The target was the anti-sigma regulatory factor Ser/Thr protein kinase from Streptomyces.

Target sequence: MSTKWSRAFPGLLEQVPEARYFVAALLQGWSGVDDAQLVVGELAANAVKHTRSGAPGGSFHVTVVFRDGRVRVVVADQGGGGGPRSAPSATRTRAAGGSSSWSGIPRSGAPPCP

Starting antibody Fv, with its heavy (HC) and light (LC) chains each numbered sequentially: VH: QVQLQQSGAELVKPGASVKLSCKASGYDFTSMSMYWVKQRPGQGLEWIGEINPSKGKTNFNEKFKSKATLTVDKSSSTAYMQLSSLTSEDSAVYYCTRGMPPSYWGQGTLVTVSA VL: DIQMTQSPASLSVSVGETVTITCRASENIRDFLAWYQQKQGKSPQLLVYAATNLADGVPSRFSGSGSGTQYSLKINSLQSEDFGSYYCQHLRITPFTFGGGTKLEIK

Modelled complex:
Amino acid sequence: MSTKWSRAFPGLLEQVPEARYFVAALLQGWSGVDDAQLVVGELAANAVKHTRSGAPGGSFHVTVVFRDGRVRVVVADQGGGGGPRSAPSATRTRAAGGSSSWSGIPRSGAPPCP
Amino acid sequence: QVQLQQSGAELVKPGASVKLSCKASGYDFTSMSMYWVKQRPGQGLEWIGEINPSKGKTNFNEKFKSKATLTVDKSSSTAYMQLSSLTSEDSAVYYCTRGMPPSYWGQGTLVTVSA
Amino acid sequence: DIQMTQSPASLSVSVGETVTITCRASENIRDFLAWYQQKQGKSPQLLVYAATNLADGVPSRFSGSGSGTQYSLKINSLQSEDFGSYYCQHLRITPFTFGGGTKLEIK
């Protein structure tokens, strides 16, 4: 079973702390929450600074997927700029047309969820 | 499969303590907080508190802060809740449930406090 | 602490009716709201998470809605297996308190 949360944010740098808060509040109790906050802050700032998400009326979307101790954070942007930057310890991808993601890895090596 | 297996029913006297267990399997025990929930007969659910198994950090509903003590044993993937100074108000079913979202629940442990 | 006010406390309805259960939070909980069903003698089961998302295996006659401080669970075309108790819970900031519950009884 998985849980998925999504929220849109105005494409403003002052919304980057709000994206960090959204992720932190959602992932209370997960061992990787500090890493997730750092990563979403970086991805959101990149969306605002380097894509059309930062243009007047622009936005970015944060999606958090949680499944059995594993977390994926996706930031979707409106494109038109430089690529997003990876978190120091996490897998990162960017699809054409404006999304970036990060996956947290369980610390103890528990079996993957089916 | 994720499973939370709770210890069996307890019949205890007022003033005593009881320690309930919740054994987790099917996931990385240290990756998620464990929550504890109280339900008195015919009544609603009350959130007692949580424990982060990796560092043992706890948060409590203030109502239960002096009543409940939460611990974990990482080597056995087991969470514990000790209830102290028992009174009839503590007679309830107690559930453990895995963190956010609480989508996996133990079967519950009935505690009956009777003289 | 964030207080959750759930209404109604009980509801007597017939199979096939549509019901709505509401929860009000004492402050903005930003859609961090879950709904649970509990059958008598059983553990609670997750129905809805993040205010609007159905948990796996939950029938589509259930839906969650709302934002801010006001949230609802709707059950369309009630079935006999839907009778039981329902609870909301906020997941914004500890303590993660529950609503008082709604007992759904057959009329």
């Amino acid at each position: 079973m998985s849980t998925k949360w999504s929220r849109a944010f105005p494409g403003l740098l002052e919304q980057v702390p709000e994206a960090r808060y959204f992720v932190a509040a959602l992932l209370q109790g997960w061992s990787g929450v500090d890493d997730a906050q750092l990563v979403v802050g970086e991805l959101a700032a990149n969306a605002v600074k380097h894509t059309r998400s930062g243009a007047p009326g622009g936005s970015f979307h944060v999606t958090v997927v949680f499944r059995d101790g594993r977390v994926r954070v996706v930031v979707a942007d409106q494109g038109g700029g430089g690529g997003p930057r990876s978190a120091p310890s996490a897998t990162r991808t960017r699809a054409a047309g404006g999304s970036s993601s990060w996956s947290g890895i369980p610390r103890s090596g528990a079996p993957p969820c089916p | 499969q994720v499973q939370l297996q709770q210890s069996g029913a307890e019949l205890v006297k007022p003033g005593a303590s009881v320690k309930l267990s919740c054994k987790a399997s099917g996931y990385d025990f240290t990756s998620m907080s464990m929550y504890w929930v109280k339900q008195r007969p015919g009544q609603g659910l009350e959130w007692i508190g949580e424990i982060n198994p990796s560092k043992g950090k706890t948060n409590f509903n203030e109502k239960f802060k002096s009543k409940a003590t939460l611990t974990v044993d990482k080597s056995s993937s087991t969470a514990y809740m000790q209830l102290s100074s028992l009174t009839s108000e503590d007679s309830a079913v107690y559930y453990c449930t895995r963190g956010m979202p609480p989508s996996y629940w133990g079967q519950g442990t009935l505690v009956t406090v009777s003289a | 602490d964030i207080q959750m006010t759930q209404s109604p406390a009980s509801l007597s309805v017939s199979v096939g009716e549509t019901v709505t259960i509401t929860c009000r939070a004492s402050e903005n909980i930003r859609d961090f709201l879950a709904w649970y069903q509990q059958k008598q003698g059983k553990s609670p089961q997750l129905l809805v998470y993040a205010a609007t998302n159905l948990a796996d295996g939950v029938p589509s006659r259930f839906s969650g809605s709302g934002s801010g401080t006001q949230y609802s669970l709707k059950i369309n075309s009630l079935q006999s297996e839907d009778f039981g108790s329902y609870y909301c819970q906020h997941l914004r900031i500890t303590p993660f308190t529950f609503g008082g519950g709604t007992k759904l009884e057959i009329k």

All structures and outcomes below were computed rather than measured, and real binding may differ.

## Design 1: LC 30 and 32

LC Arg30Phe with LC Phe32Leu ranked lower than the starting design, which remained the working design. In CDR-L1, Arg30 had formed a salt bridge with target Glu18 and lain against Tyr21, while Phe32 covered target Phe22, Ala25 and Leu26. The mutations removed a charge and shrank a hydrophobic side chain, but no reliable pose emerged to show which mattered.

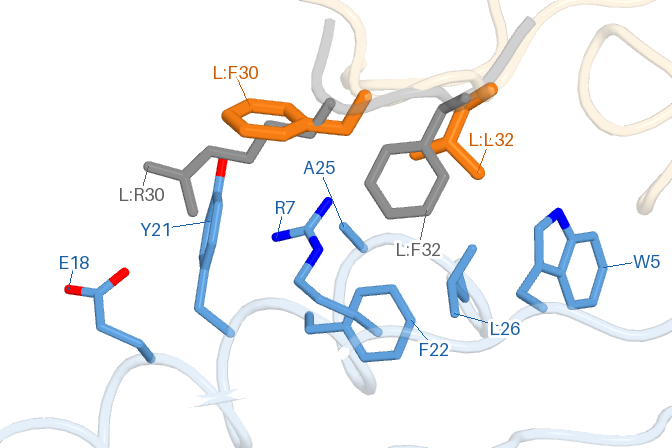
LC Arg30Phe and Phe32Leu near target Glu18, Tyr21, Phe22, Ala25 and Leu26, with old side chains gray, new ones orange and target residues blue. These views use one predicted model apiece and draw its polar contacts as dashes; the description keeps to bonds found in a majority of the models.

## Design 2: HC 33

HC Ser33Asp was predicted to weaken binding and was dropped. Ser33, in CDR-H1, had rested against target Gly29, joined to it by a hydrogen bond between backbones. Aspartate could in principle keep that bond, but the variant's placement was too uncertain to explain the loss.

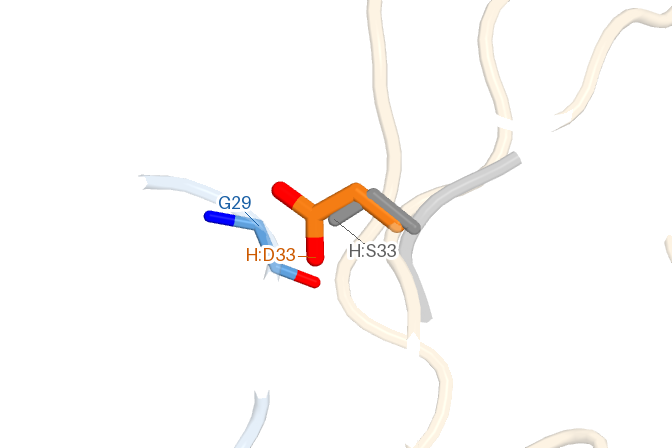
HC Ser33Asp beside target Gly29.

## Design 3: HC 33 and LC 49

Combining HC Ser33Glu with LC Tyr49Glu underperformed in silico, leaving the working design unchanged. Besides altering the neighbor of target Gly29, it replaced a framework ring that had leaned on target Thr3 and Trp5. A carboxylate is probably a poor substitute for such a ring, though the complex could not be modelled with confidence.

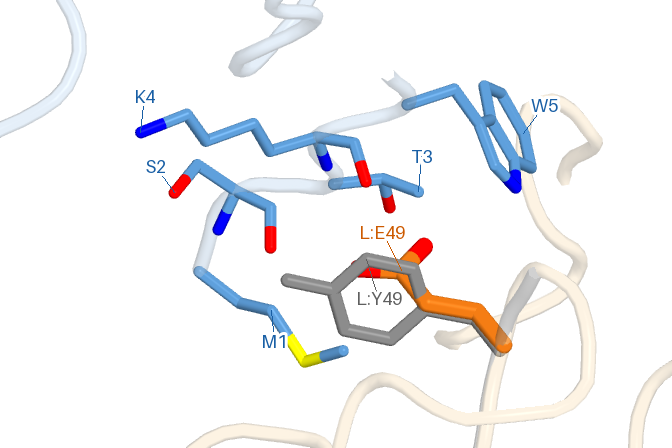
LC Tyr49Glu near target Thr3 and Trp5, with the variant laid onto the earlier pose.

## Design 4: HC 33

HC Ser33Arg ranked about level with the working design and was not kept. Arginine preserved both the backbone bond and the packing at target Gly29, and added a salt bridge to target Asp34. The LC Leu91 backbone gained a hydrogen bond to target Gln28, which HC Met100 no longer packed against. The extra charge pair brought no net benefit.

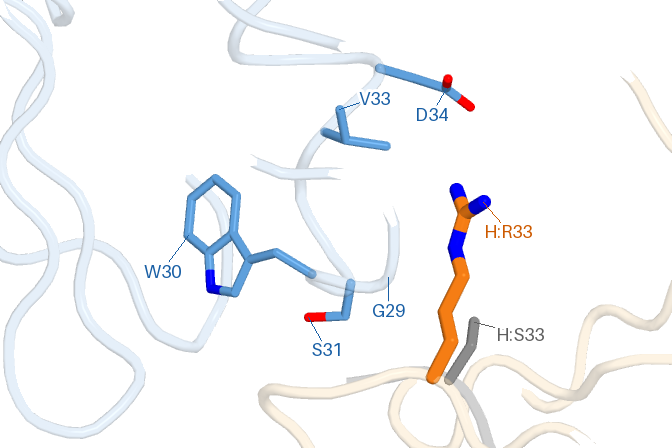
HC Ser33Arg near target Gly29 and Asp34, with the old binder laid onto the new pose.

## Design 5: HC 103 and LC 32

HC Ser103Glu plus LC Phe32Arg was predicted to destabilize the complex severely and was discarded. Ser103, in CDR-H3, had touched target Met1, and Phe32 had covered the target's helix. Neither new side chain could be placed reliably. Putting charges against these nonpolar surfaces was plausibly costly.

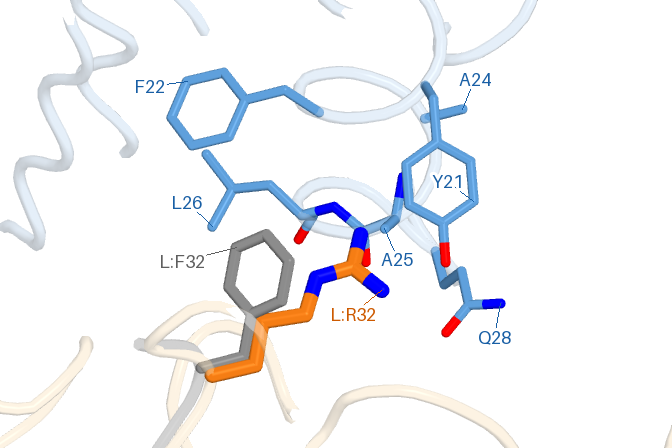
LC Phe32Arg near target Phe22, Ala25 and Leu26, with the variant laid onto the earlier pose.

## Design 6: LC 30 and 56

The pair LC Arg30Ala and LC Asp56Glu ranked far lower and was set aside. Alanine could neither pair with target Glu18 nor offer much surface to Tyr21, whereas Asp56, in CDR-L2, had only grazed target Met1 and Ser2. Position 30 was thus the likelier cause, but no dependable pose supported that inference.

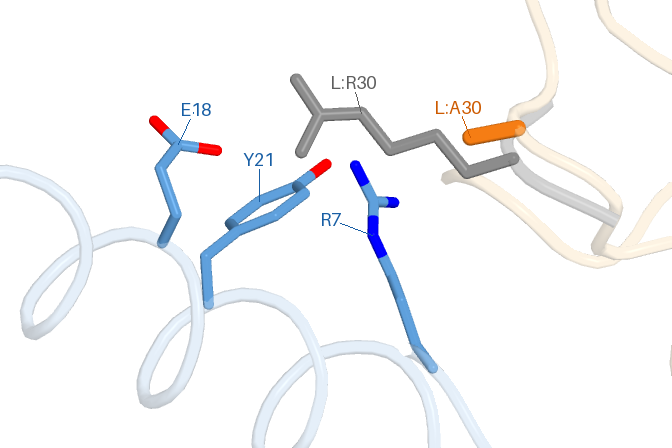
LC Arg30Ala near target Glu18 and Tyr21, with the variant laid onto the earlier pose.

## Design 7: HC 33 and 99

HC Ser33Asp together with HC Gly99Ala was predicted to boost binding greatly and became the working design. Asp33 held target Gly29 as serine had. In CDR-H3, Gly99 had lacked a steady contact, and Ala99 just reached target Gln28. The LC Leu91 backbone bonded to Gln28, while HC Met100 lost its packing there.

Since Asp33 alone had ranked lower, Ala99 made the difference in this background. The contacts explained little, as the same exchange at Gln28 had occurred in design 4. Alanine allows fewer backbone conformations than glycine and may have steadied the loop.

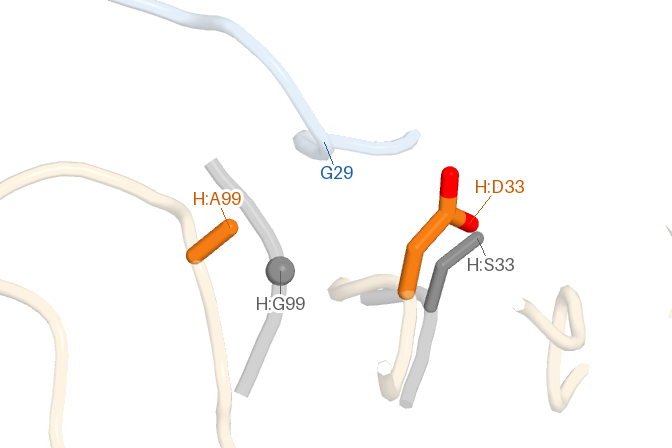
HC Ser33Asp and Gly99Ala with target Gly29, the old binder laid onto the new pose.

## Design 8: HC 33 and LC 49

HC Asp33Glu with LC Tyr49Asn was predicted to diminish binding and was not adopted. Glu33 retained the contacts with target Gly29. Tyr49 had by now been hydrogen bonding to target Trp5 and packing against it and Leu26, but Asn49 only bonded to the Leu26 backbone. LC Leu91 also lost its hold on target Gln28. The missing ring seemed the likelier culprit.

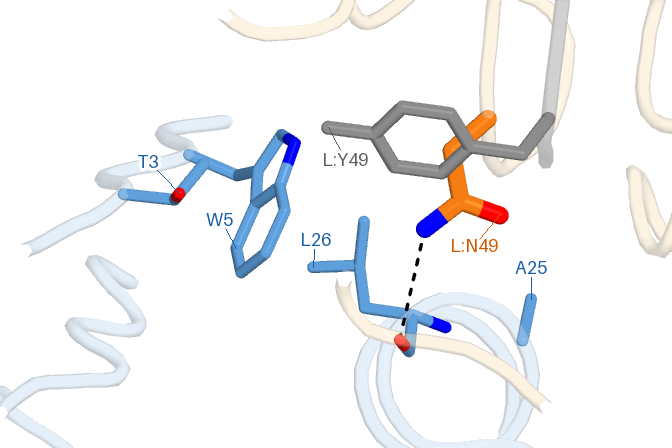
LC Tyr49Asn near target Trp5 and Leu26.

## Design 9: LC 92

LC Arg92Ser underperformed in silico, so arginine stayed. This CDR-L3 residue traded a faint contact with target Tyr21 for an equally faint one with Gln28, and LC Ala50 stopped packing against target Leu26. The cost may have been indirect, through a looser seating of the LC on the helix.

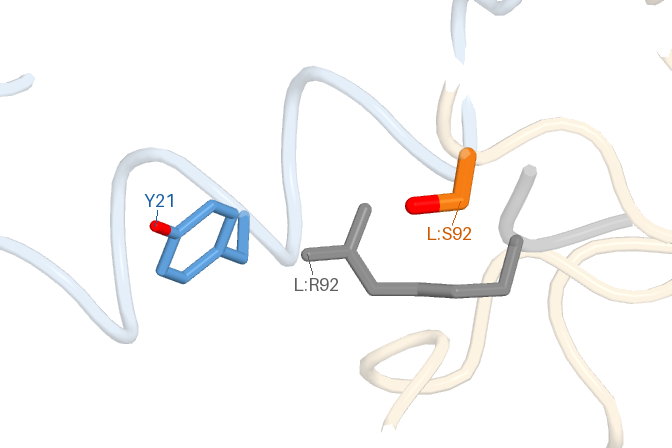
LC Arg92Ser beside target Tyr21.

## Design 10: HC 35 and 101

HC Tyr35Pro and HC Pro101His together were predicted to stabilize the complex, and both entered the working design. Tyr35 had skimmed target Gln28 and Gly29, whereas Pro35 made no lasting contact. In CDR-H3, Pro101 had scarcely reached target Leu26, but His101 bonded to its backbone and nestled against target Trp5 and Phe66. HC Met32 shifted from Phe66 to Gly29, LC Asp31 lost a salt bridge to target Arg7, and LC Ala50 lost its packing on Leu26.

Histidine offers a flat ring and hydrogen-bonding nitrogens, which suits aromatic residues beside an accessible backbone. It plausibly drove the gain, although neither mutation was tried alone.

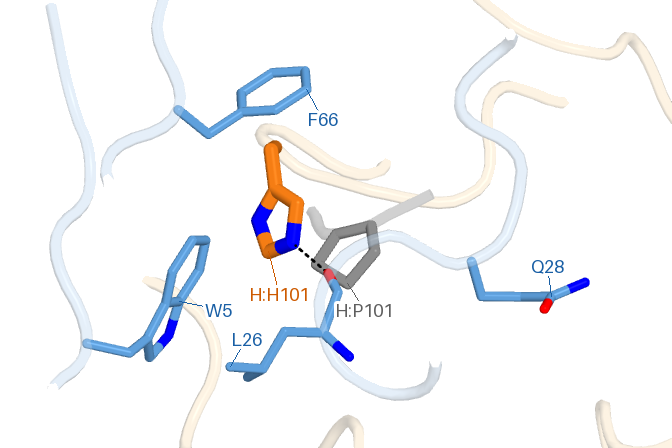
HC Pro101His among target Trp5, Leu26 and Phe66.

## Design 11: LC 30

LC Arg30Tyr left predicted binding about unchanged, and arginine was retained. Tyrosine gave up the salt bridge to target Glu18 but still lay against Tyr21, and LC Ala50 regained target Leu26. The salt bridge therefore looked dispensable here, at least with that packing in place.

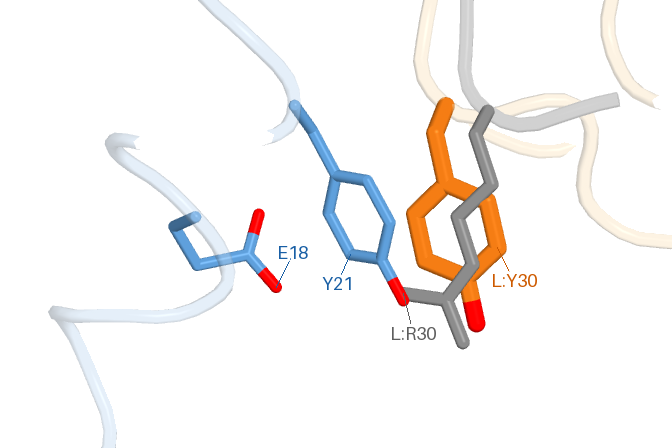
LC Arg30Tyr near target Glu18 and Tyr21.

## Design 12: HC 31

HC Ser31Glu outperformed the working design in silico and replaced it. Before and after, this CDR-H1 residue used its backbone to hydrogen bond with target Ser31. The mutation added length and negative charge without a new partner, so the contacts did not account for the improvement.

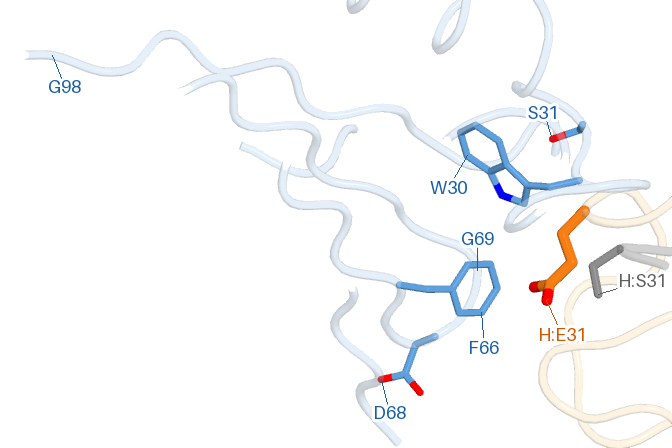
HC Ser31Glu near target Trp30 and Ser31.

## Design 13: HC 32 and 100

HC Met32Phe with HC Met100Phe ranked about the same and was not carried forward. Phe32 kept target Trp30 but lost Gly29. Met100 had only brushed target Ala25, Leu26 and Gln28, while Phe100 packed against Leu27, Trp30 and Phe66. HC Glu31 gained target Trp30 and HC Ala99 gained Gly29, but HC His101 lost Phe66 and LC Tyr49 lost Leu26. The rings appeared to redistribute packing more than improve it.

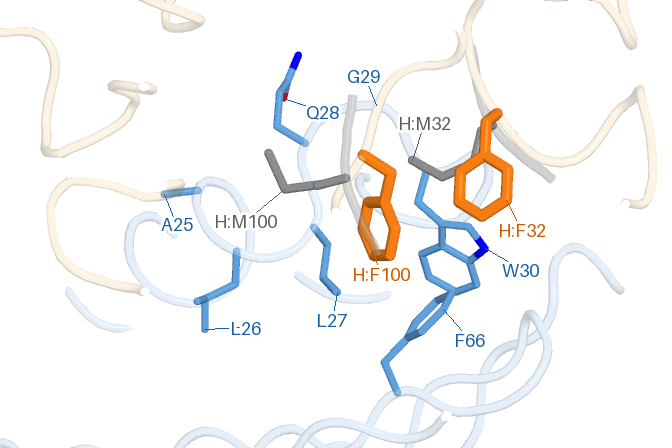
HC Met32Phe and Met100Phe near target Leu27, Gly29, Trp30 and Phe66.

## Design 14: HC 100 and LC 53

Pairing HC Met100Arg with LC Asn53Asp was predicted to weaken binding sharply, and neither was kept. Met100 had bordered target Ala25, Leu26 and Gln28, and Asn53, in CDR-L2, had lightly touched target Trp5 and Leu26. No trustworthy pose resulted. As in design 5, new charges beside a largely hydrophobic patch were a possible cause.

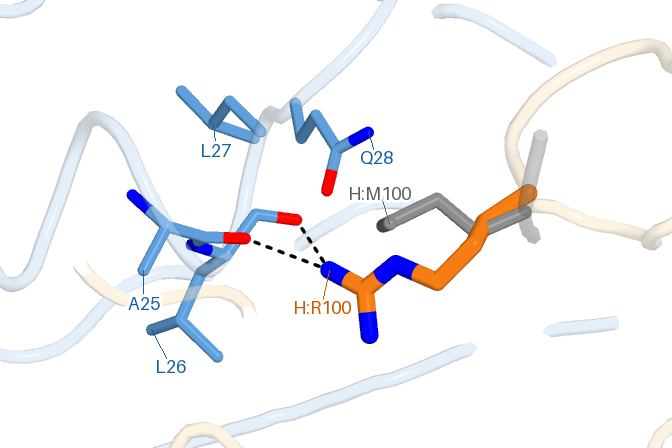
HC Met100Arg near target Ala25, Leu26 and Gln28.

## Design 15: HC 28 and 101

HC Asp28Gln plus HC His101Ile ranked lower, and the working design stood. In CDR-H1, Asp28 had grazed target Pro106 and Ser108, while Gln28 packed against target Gly97. Ile101 touched target Leu27 and Phe66 but lost Trp5 and the bond to the Leu26 backbone. A purely aliphatic side chain cannot make that bond, which may have contributed.

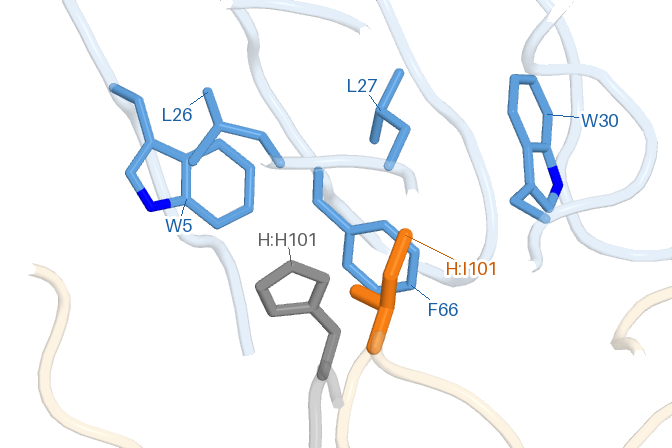
HC His101Ile near target Trp5, Leu26, Leu27 and Phe66.

## Design 16: HC 32

HC Met32Ala was predicted to destabilize the complex, so methionine remained. It had packed against target Gly29 and Trp30, whereas alanine hardly reached Gly29. HC Met100 picked up Trp30, but HC His101 lost both target Phe66 and its bond to Leu26. Bulk at position 32 apparently helped to seat His101 as well as to cover the target's loop.

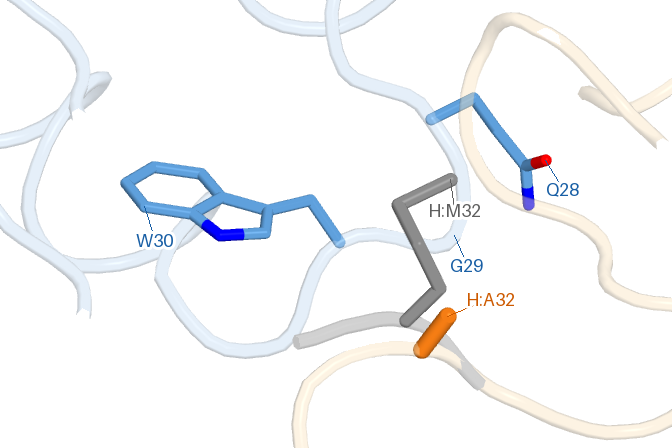
HC Met32Ala beside target Gly29 and Trp30.

## Design 17: HC 31 and 101

HC Glu31Asp with HC His101Phe underperformed by a wide margin in silico and was rejected. Asp31 kept the backbone bonding to target Ser31. Phe101 packed against target Trp5, Leu27 and Phe66 but could not bond to Leu26, which LC Tyr49 also ceased to cover. New contacts from HC Ala99 to target Gly29, LC Asp31 to Arg7 and LC Asn53 to Trp5 did not compensate. The result again suggested a need for histidine's hydrogen bond, though the shorter acid at HC 31 could have shared the blame.

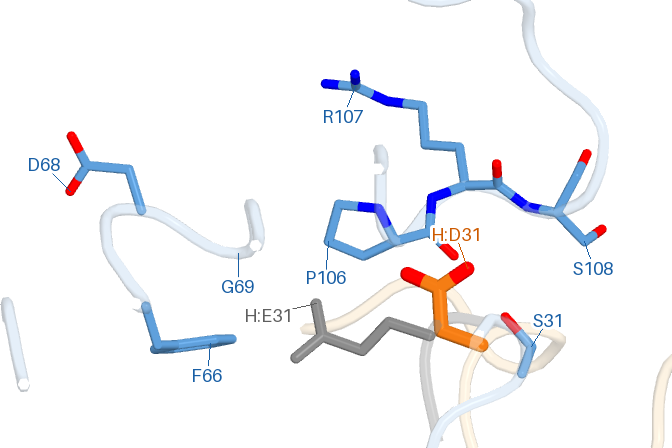
HC Glu31Asp near target Ser31, Asp68 and Arg107.

## Design 18: HC 28 and 98

HC Asp28Tyr with HC Arg98Asn was predicted to diminish binding and was not retained. Tyr28 exchanged light contacts with target Pro106 and Ser108 for packing on Ala110 and Pro111. Arg98, at the base of CDR-H3, had just touched target Phe66, while Asn98 had no stable partner. Packing on the target's probably flexible tail may have been worth little, or arginine may have supported CDR-H3.

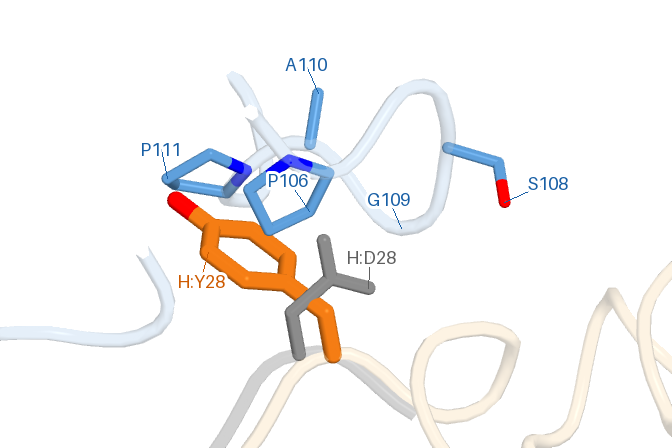
HC Asp28Tyr near target Pro106, Ser108, Ala110 and Pro111.

## What the predictions favor

Design 12 was the best overall, ranking far higher than the start with a confidently modelled interface. It carried HC Ser31Glu, Ser33Asp, Tyr35Pro, Gly99Ala and Pro101His, with the LC unchanged.

Final sequence: VH: QVQLQQSGAELVKPGASVKLSCKASGYDFTEMDMPWVKQRPGQGLEWIGEINPSKGKTNFNEKFKSKATLTVDKSSSTAYMQLSSLTSEDSAVYYCTRAMHPSYWGQGTLVTVSA VL: DIQMTQSPASLSVSVGETVTITCRASENIRDFLAWYQQKQGKSPQLLVYAATNLADGVPSRFSGSGSGTQYSLKINSLQSEDFGSYYCQHLRITPFTFGGGTKLEIK

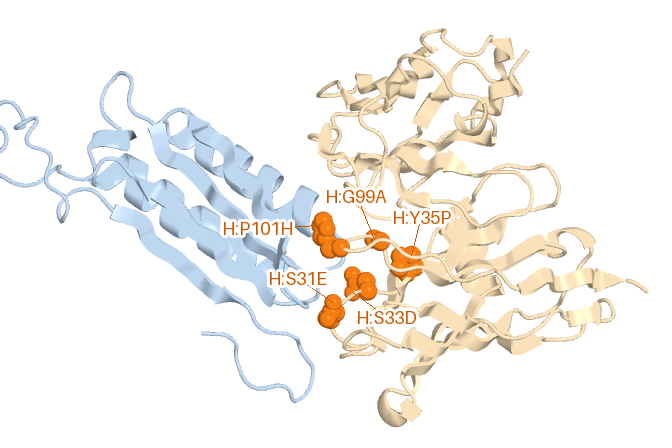
The final complex, with the target pale blue, the binder pale orange and side chains that differ from the start as orange spheres.

Along the target loop from Gly29 to Ser31, the predictions favored backbone hydrogen bonds from HC 31 and 33, with a bulky hydrophobic side chain at HC 32 against Trp30. Glutamate was preferred at HC 31, and aspartate at HC 33 paid off only alongside HC Ala99. At target Trp5, Phe66 and Leu26, they favored rings that also hydrogen bond, namely HC His101 and LC Tyr49.

The target's helix was best covered by an aromatic LC Phe32, a small LC Ala50 and a large residue, arginine or tyrosine, at LC 30 against Tyr21. LC Leu91 and Phe96 supplied packing against target Gln28.

The predictions argued against shrinking HC Met32 or LC Arg92. With less certainty, since the mutations came in pairs, they also disfavored purely hydrophobic residues at HC 101, loss of the rings at LC 32 and 49, and new charges beside the hydrophobic patch around target Leu26. Added salt bridges and contacts with the target's tail were no guarantee of stronger predicted binding.